A helical minibinder against an AraC/XylS-type helix-turn-helix protein

The starting design was an 86-residue bundle of three helices, set against an HTH araC/xylS-type domain-containing protein from a Gammaproteobacteria bacterium.

Target sequence: MSSIQQLISEVDLTMLSPIQLAQEQGMSRRTLERHLQSKFAVTPLQLQHYARIKNARKILINSKQSLAAIALECGYYDQAHFNNHFKEQTGETPEAYRHRKLDRLKN

Starting design: SEEELEKIKEKVESLLDQLIEIKKKIEKAIEEGASEEVIEELIKELKEIANEVKEIDEKHPEVKKAELYELQAAILIIQHLVEDNY

This is the structural model for those sequences.
């Protein structure tokens, strides 16, 4: 993993949940995401995919939840969907990522 | 107080402007083939802003969550840009 990849992975980001956003007056999540798309040229689908991976990485490192539980919490249909999408986006399975990161923290 | 809330809202707006600028600088650096050190410094700036957003979220519940989400989404977009190109 390059120095750039390491630095960008260390950016501490926790996305607000849809429940927290729904409690706001005035602006729906969809309207806000379209507004961001106009400013940043990223589709709502792309933003959703990246947000899922970021949240999954955080849960993988900070908890002992099963991969099936993480998949459902992050909005995947099932564990297989989670495994495939995570690998497609990051280059490794969620299990491999968790093992690698926990070994690094121990060392 | 209303004065403290207004200052925090101005800070939130400033952070969004900084994020837009960081994205533009990263895009320019990618297009021009700038050294990795240029990208690394911009990522360090992004990291500082992410820490400020986290601090606002933790210490200032009076700030509207939609405004924090906008900052968080901007940070996420920039992370995606970097990861897609490096």
């Amino acid at each position: 993993m390059s120095s750039i990849q390491q630095l960008i992975s260390e950016v501490d980001l926790t996305m607000l949940s849809p429940i927290q956003l729904a409690q706001e007056q005035g602006m729906s999540r969809r309207t806000l995401e379209r507004h961001l798309q106009s400013k940043f040229a990223v589709t709502p689908l792309q933003l959703q995919h990246y947000a899922r991976i970021k949240n999954a990485r955080k849960i993988l490192i900070n908890s002992k939840q099963s991969l099936a539980a993480i998949a459902l919490e992050c909005g995947y249909y099932d564990q297989a969907h989670f495994n495939n999408h995570f690998k497609e986006q990051t280059g490794e399975t969620p299990e491999a990522y968790r093992h690698r990161k926990l070994d690094r923290l121990k060392n | 107080s209303e004065e403290e809330l207004e200052k925090i809202k101005e800070k939130v707006e400033s952070l969004l402007d900084q994020l837009i600028e960081i994205k533009k600088k990263i895009e320019k650096a990618i297009e021009e083939g700038a050294s990795e050190e240029v990208i690394e410094e911009l990522i360090k700036e992004l990291k500082e802003i992410a820490n400020e957003v986290k601090e606002i979220d933790e210490k200032h519940p009076e700030v509207k969550k939609a405004e924090l989400y906008e900052l968080q989404a901007a940070i996420l977009i920039i992370q995606h840009l970097v990861e897609d190109n490096y």

The binder's first helix leaned on target F40, and its second followed the target's N-terminal stretch from S3 to D12. The third ran along a largely hydrophobic surface including target L13, M15, L47 and Y50. All structures here were modeled, and every statement about binding is a prediction drawn from those models, not a measurement.

K23I, in the binder's first helix, left predicted affinity about the same. Lysine and isoleucine both packed against target F40, suggesting that either could supply the hydrocarbon this contact used. The starting sequence remained the working design.

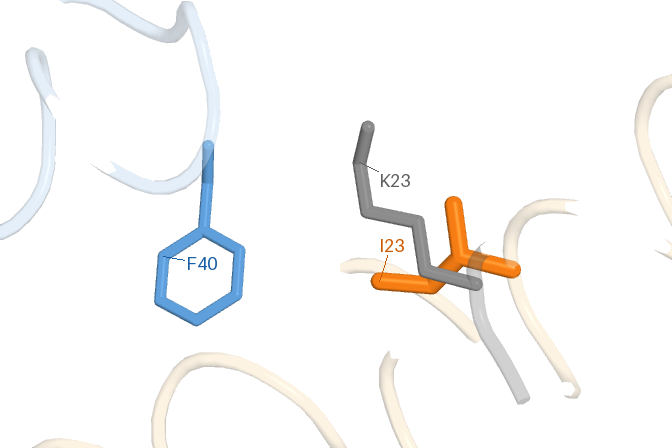
K23I beside target F40, with the old side chain gray, the new one orange and target residues blue. Here and below, any dashes link polar atoms that lie close in one sampled model; the discussion ignores those that don't recur across predictions.

With I75R, predicted affinity fell sharply. The isoleucine, in the third helix, had rested on target L13, whereas the variant could not be placed on the target with confidence. A long, charged side chain was probably a poor partner for that leucine, and the mutation was discarded.

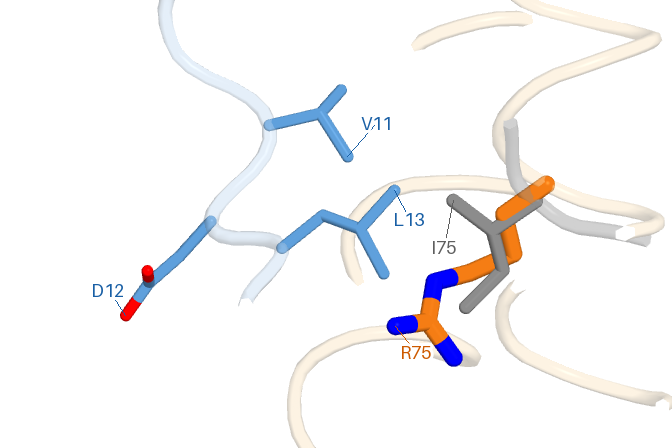
I75R laid onto the earlier design's pose, near target V11, D12 and L13.

I20L came out level in the prediction and was not kept. Leucine lay against target F40 as isoleucine had, so this first-helix position seemed indifferent to where the side chain branched.

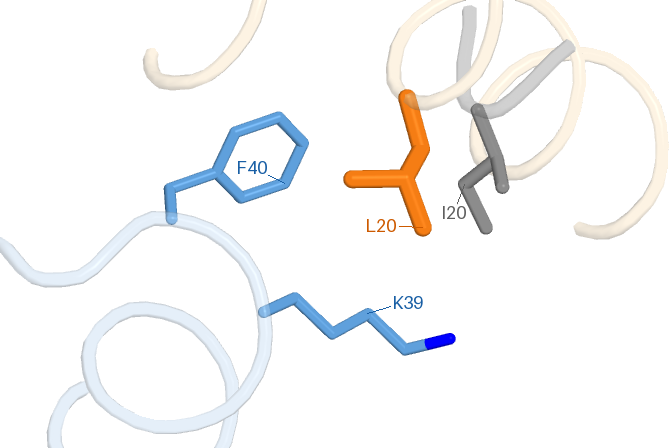
I20L with target K39 and F40.

Y69R was less likely to bind, by the model, and was dropped. From the third helix, the tyrosine had touched target M15, L16, L21 and L32; with arginine, no reliable arrangement emerged. The likely cost was exchanging a broad aromatic ring for a charge among nonpolar side chains.

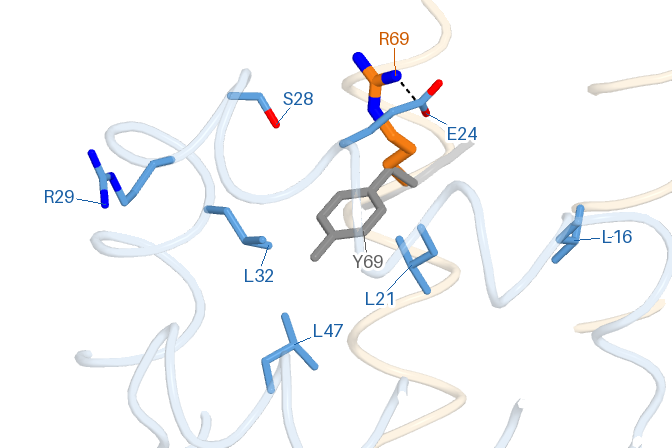
Y69R with target L16, L21, E24, S28, R29, L32 and L47.

The predicted effect of D84N was positive. The aspartate, at the end of the third helix, had made no lasting contact, but asparagine formed hydrogen bonds with target R57 and the backbone of target Q89. Its amide can donate as well as accept hydrogen bonds, which may explain the better fit. Nearby, binder E83 traded its salt bridge to target R57 for packing, and binder I77 reached target Y50. This variant became the working design.

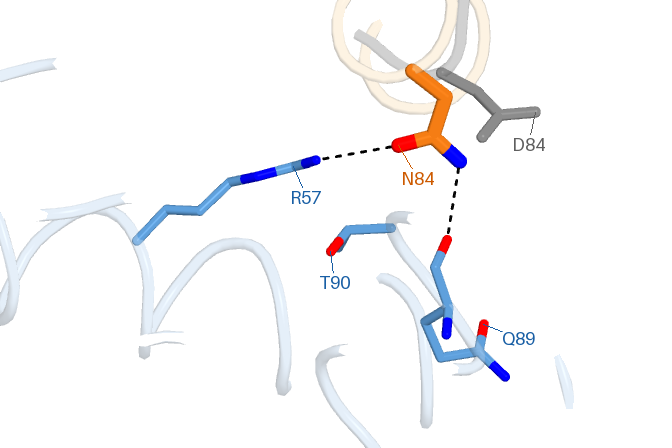
D84N with target R57, Q89 and T90, the old binder laid onto the new pose.

I20V made no appreciable difference to predicted affinity and was left out. Isoleucine now touched target K39 and F40, and the shorter valine kept only F40. The reach to the lysine apparently counted for little.

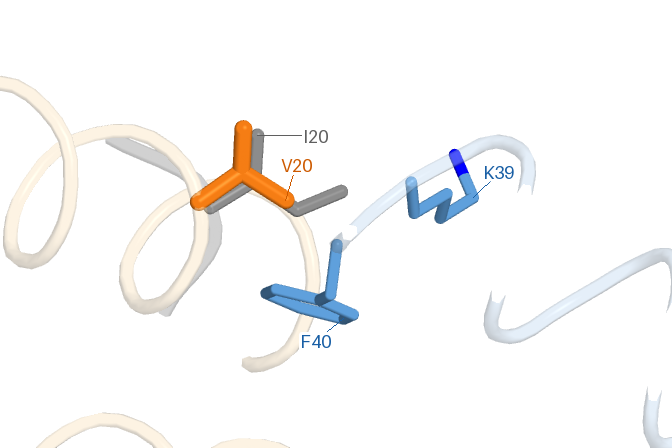
I20V with target K39 and F40.

I43Y+L46E came out far behind in the prediction and was rejected. In the second helix, binder I43 had nestled among target I4, L7 and I8, while binder L46 covered target V11. The variant's position on the target was uncertain. Tyrosine may have been too bulky, or glutamate too polar beside a valine, but the paired mutations could not be judged separately.

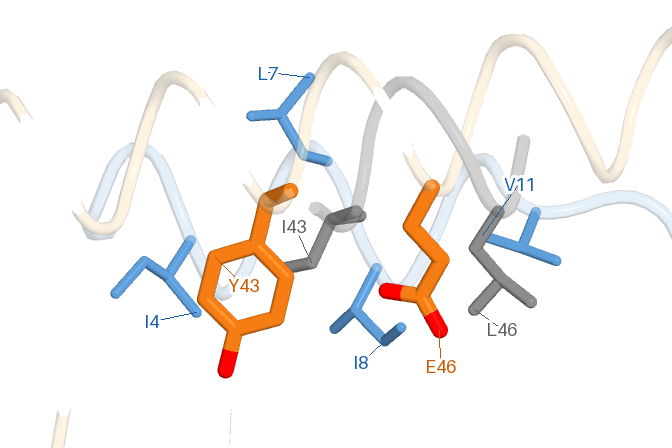
I43Y+L46E laid onto the earlier design's pose, near target I4, L7, I8 and V11.

For K65P, the predicted effect was neutral, and the working design stood. Lysine had packed on target L16 and E24; proline retained E24, and binder Q72 gained a hydrogen bond to the backbone of target L16. Proline was perhaps tolerated because the site lay at the beginning of the third helix, where its missing backbone NH matters least.

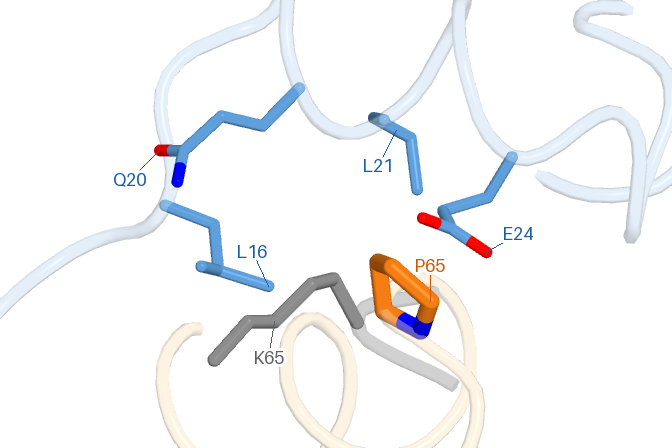
K65P with target L16, Q20, L21 and E24.

Predicted affinity held steady with K54R, which was not adopted. Arginine preserved the salt bridge from the second helix to target D12, though not the lysine's packing against it. Either positive side chain seemed adequate.

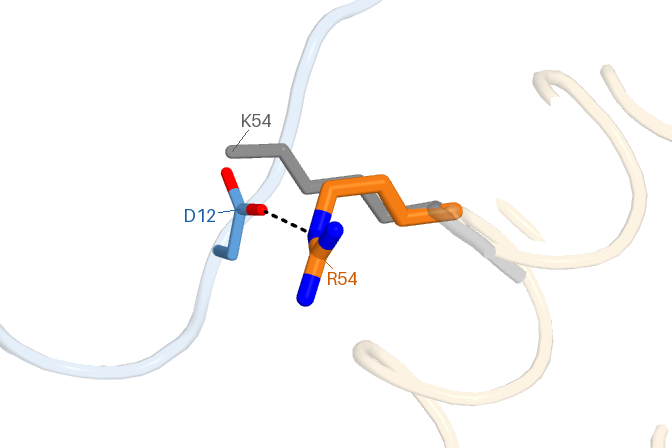
K54R opposite target D12.

I20V+E83D was about as likely to bind as the working design, by the model, and was set aside. Valine again gave up target K39. Late in the third helix, the shorter aspartate lost target I8 but stayed against R57. Binder H80 gained packing and a hydrogen bond at target Q89, while binder Q79 lost its hydrogen bond to the backbone of target I8, so gains and losses may have canceled.

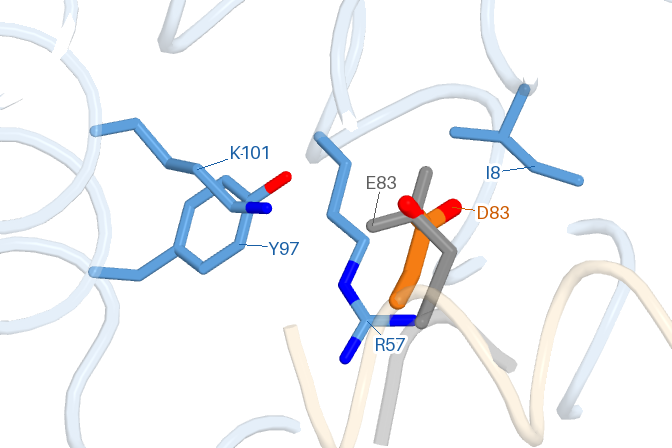
E83D with target I8, R57, Y97 and K101.

K59Q+E83M also finished even in the prediction and was not retained. Binder position 59, in the second helix, had no persistent target contact with either residue. Methionine packed on target I8 and R57 as glutamate had, suggesting that a negative charge at binder position 83 was dispensable in this setting.

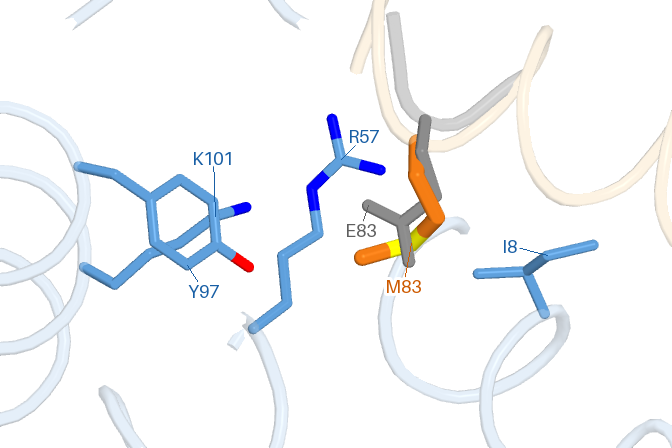
E83M with target I8, R57, Y97 and K101.

Predicted affinity rose with I77L+E83D. In the middle of the third helix, leucine met the same target residues as isoleucine: F40, V42, L47 and Y50. Aspartate released target I8, stayed on R57 and made a backbone hydrogen bond with R100. Binder H80 again engaged target Q89, while binder N84 exchanged its bond to that residue for packing on target T90. Leucine may have fitted the hydrophobic patch better, but neither mutation was tested alone, so the gain belonged to the pair. Both entered the working design.

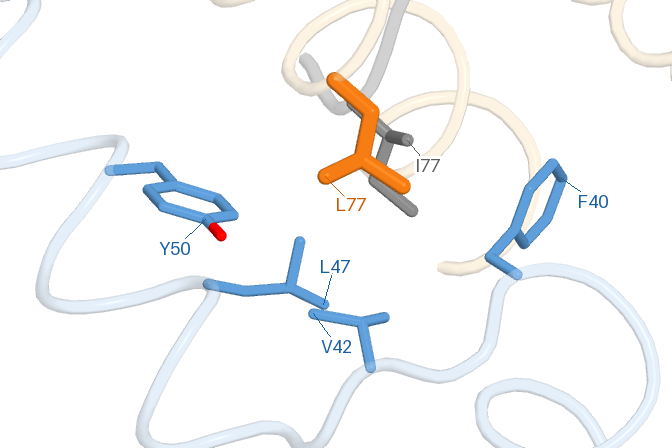
I77L with target F40, V42, L47 and Y50.

Y86F had a negative predicted effect, so tyrosine stayed at the binder's C-terminus. Phenylalanine kept the packing on target I4 and the backbone hydrogen bonds with Q5 and R100, and added one with K101. Binder D83 lost its bond to target R100, but the contacts did not clearly explain why removing the hydroxyl mattered.

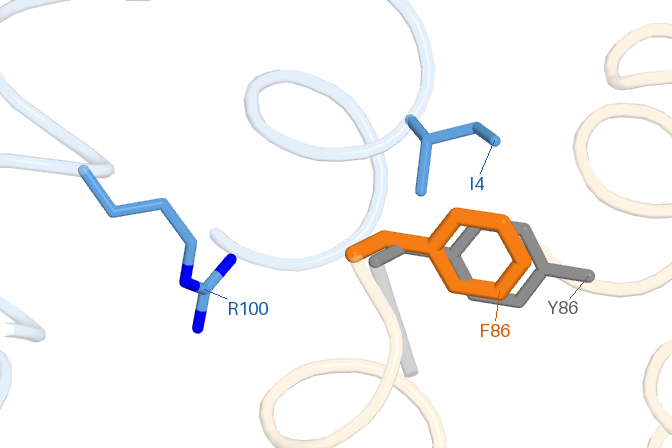
Y86F with target I4 and R100.

Q79I came out ahead in the prediction. This third-helix glutamine had packed on target I8, V11 and K54 and hydrogen-bonded to the backbone of V11. Isoleucine surrendered the bond, kept the packing and added target L13. A nonpolar side chain probably suited these aliphatic neighbors better than an amide did, and the mutation was carried forward.

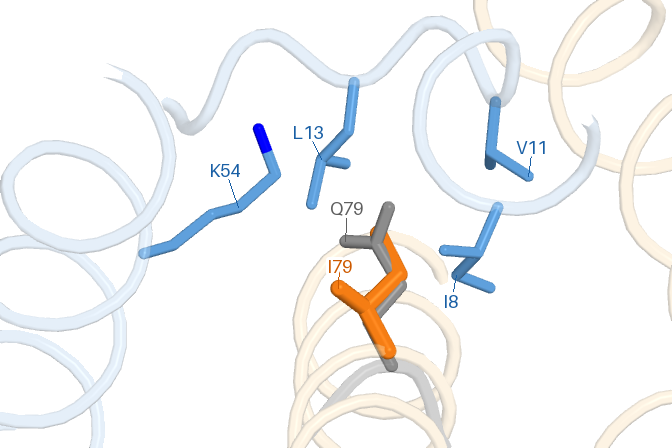
Q79I with target I8, V11, L13 and K54.

D83S+N85Q was much less likely to bind, by the model, and was discarded. Serine still touched target R57 but lacked the aspartate's backbone hydrogen bond with R100 and the salt bridge it by then made to K101. Binder N85 had only grazed target R100 and R104, and glutamine found no stable partner. Farther away, binder Y69, E70 and L77 lost contacts with target L36, H35 and L47, respectively. The third helix may have sat less snugly, though neither mutation could be singled out.

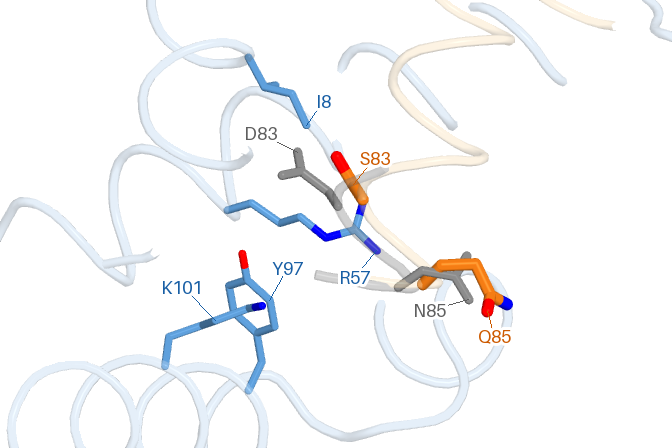
D83S+N85Q with target I8, R57, Y97 and K101.

With L16V in the binder's first helix, predicted affinity fell, and leucine was kept. It had touched target K39 and F40, whereas valine reached only K39. Binder L19 moved onto target F40 but apparently did not compensate. Valine was probably too short here, and it is also a weaker helix former.

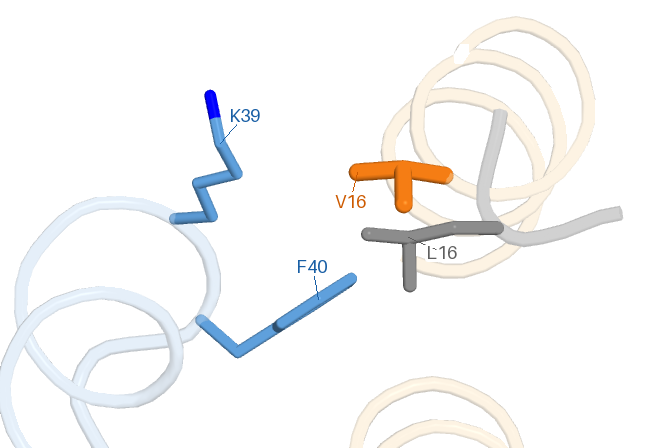
L16V with target K39 and F40.

The best design overall carried I77L+Q79I+E83D+D84N, all in the third helix. It came out far ahead of the starting design in the prediction, with a confidently modeled interface.

Final design: SEEELEKIKEKVESLLDQLIEIKKKIEKAIEEGASEEVIEELIKELKEIANEVKEIDEKHPEVKKAELYELQAAILLIIHLVDNNY

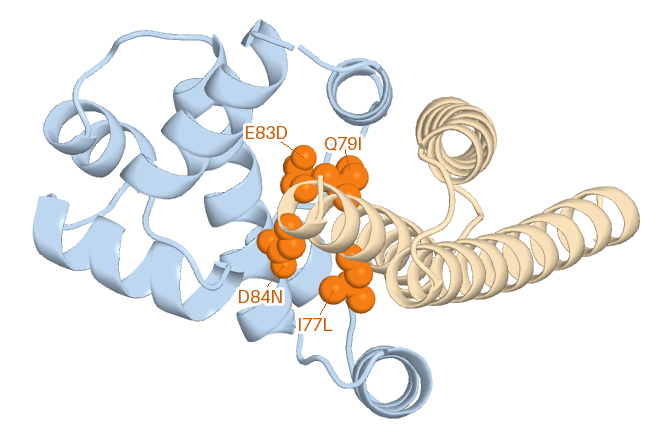
The final complex, with the target pale blue, the binder pale orange and side chains that differ from the start as orange spheres.

The predictions favored a hydrophobic face on the binder's third helix: aromatic Y69 among target M15, L16, L21 and L32, I75 on target L13, L77 against target F40, V42, L47 and Y50, and I79 beside target I8, V11 and L13. They supported keeping binder I43 and L46 on the target's N-terminal stretch, and a side chain with leucine's reach at binder position 16 for target F40. At the polar end, they preferred neutral N84 near target R57, D83 in combination with L77, and a terminal tyrosine. Binder positions 20, 23, 54 and 65 accepted the alternatives tried. The changes to avoid, by the model, were arginine at binder position 69 or 75, valine at 16, phenylalanine at 86, and the pairs I43Y+L46E and D83S+N85Q.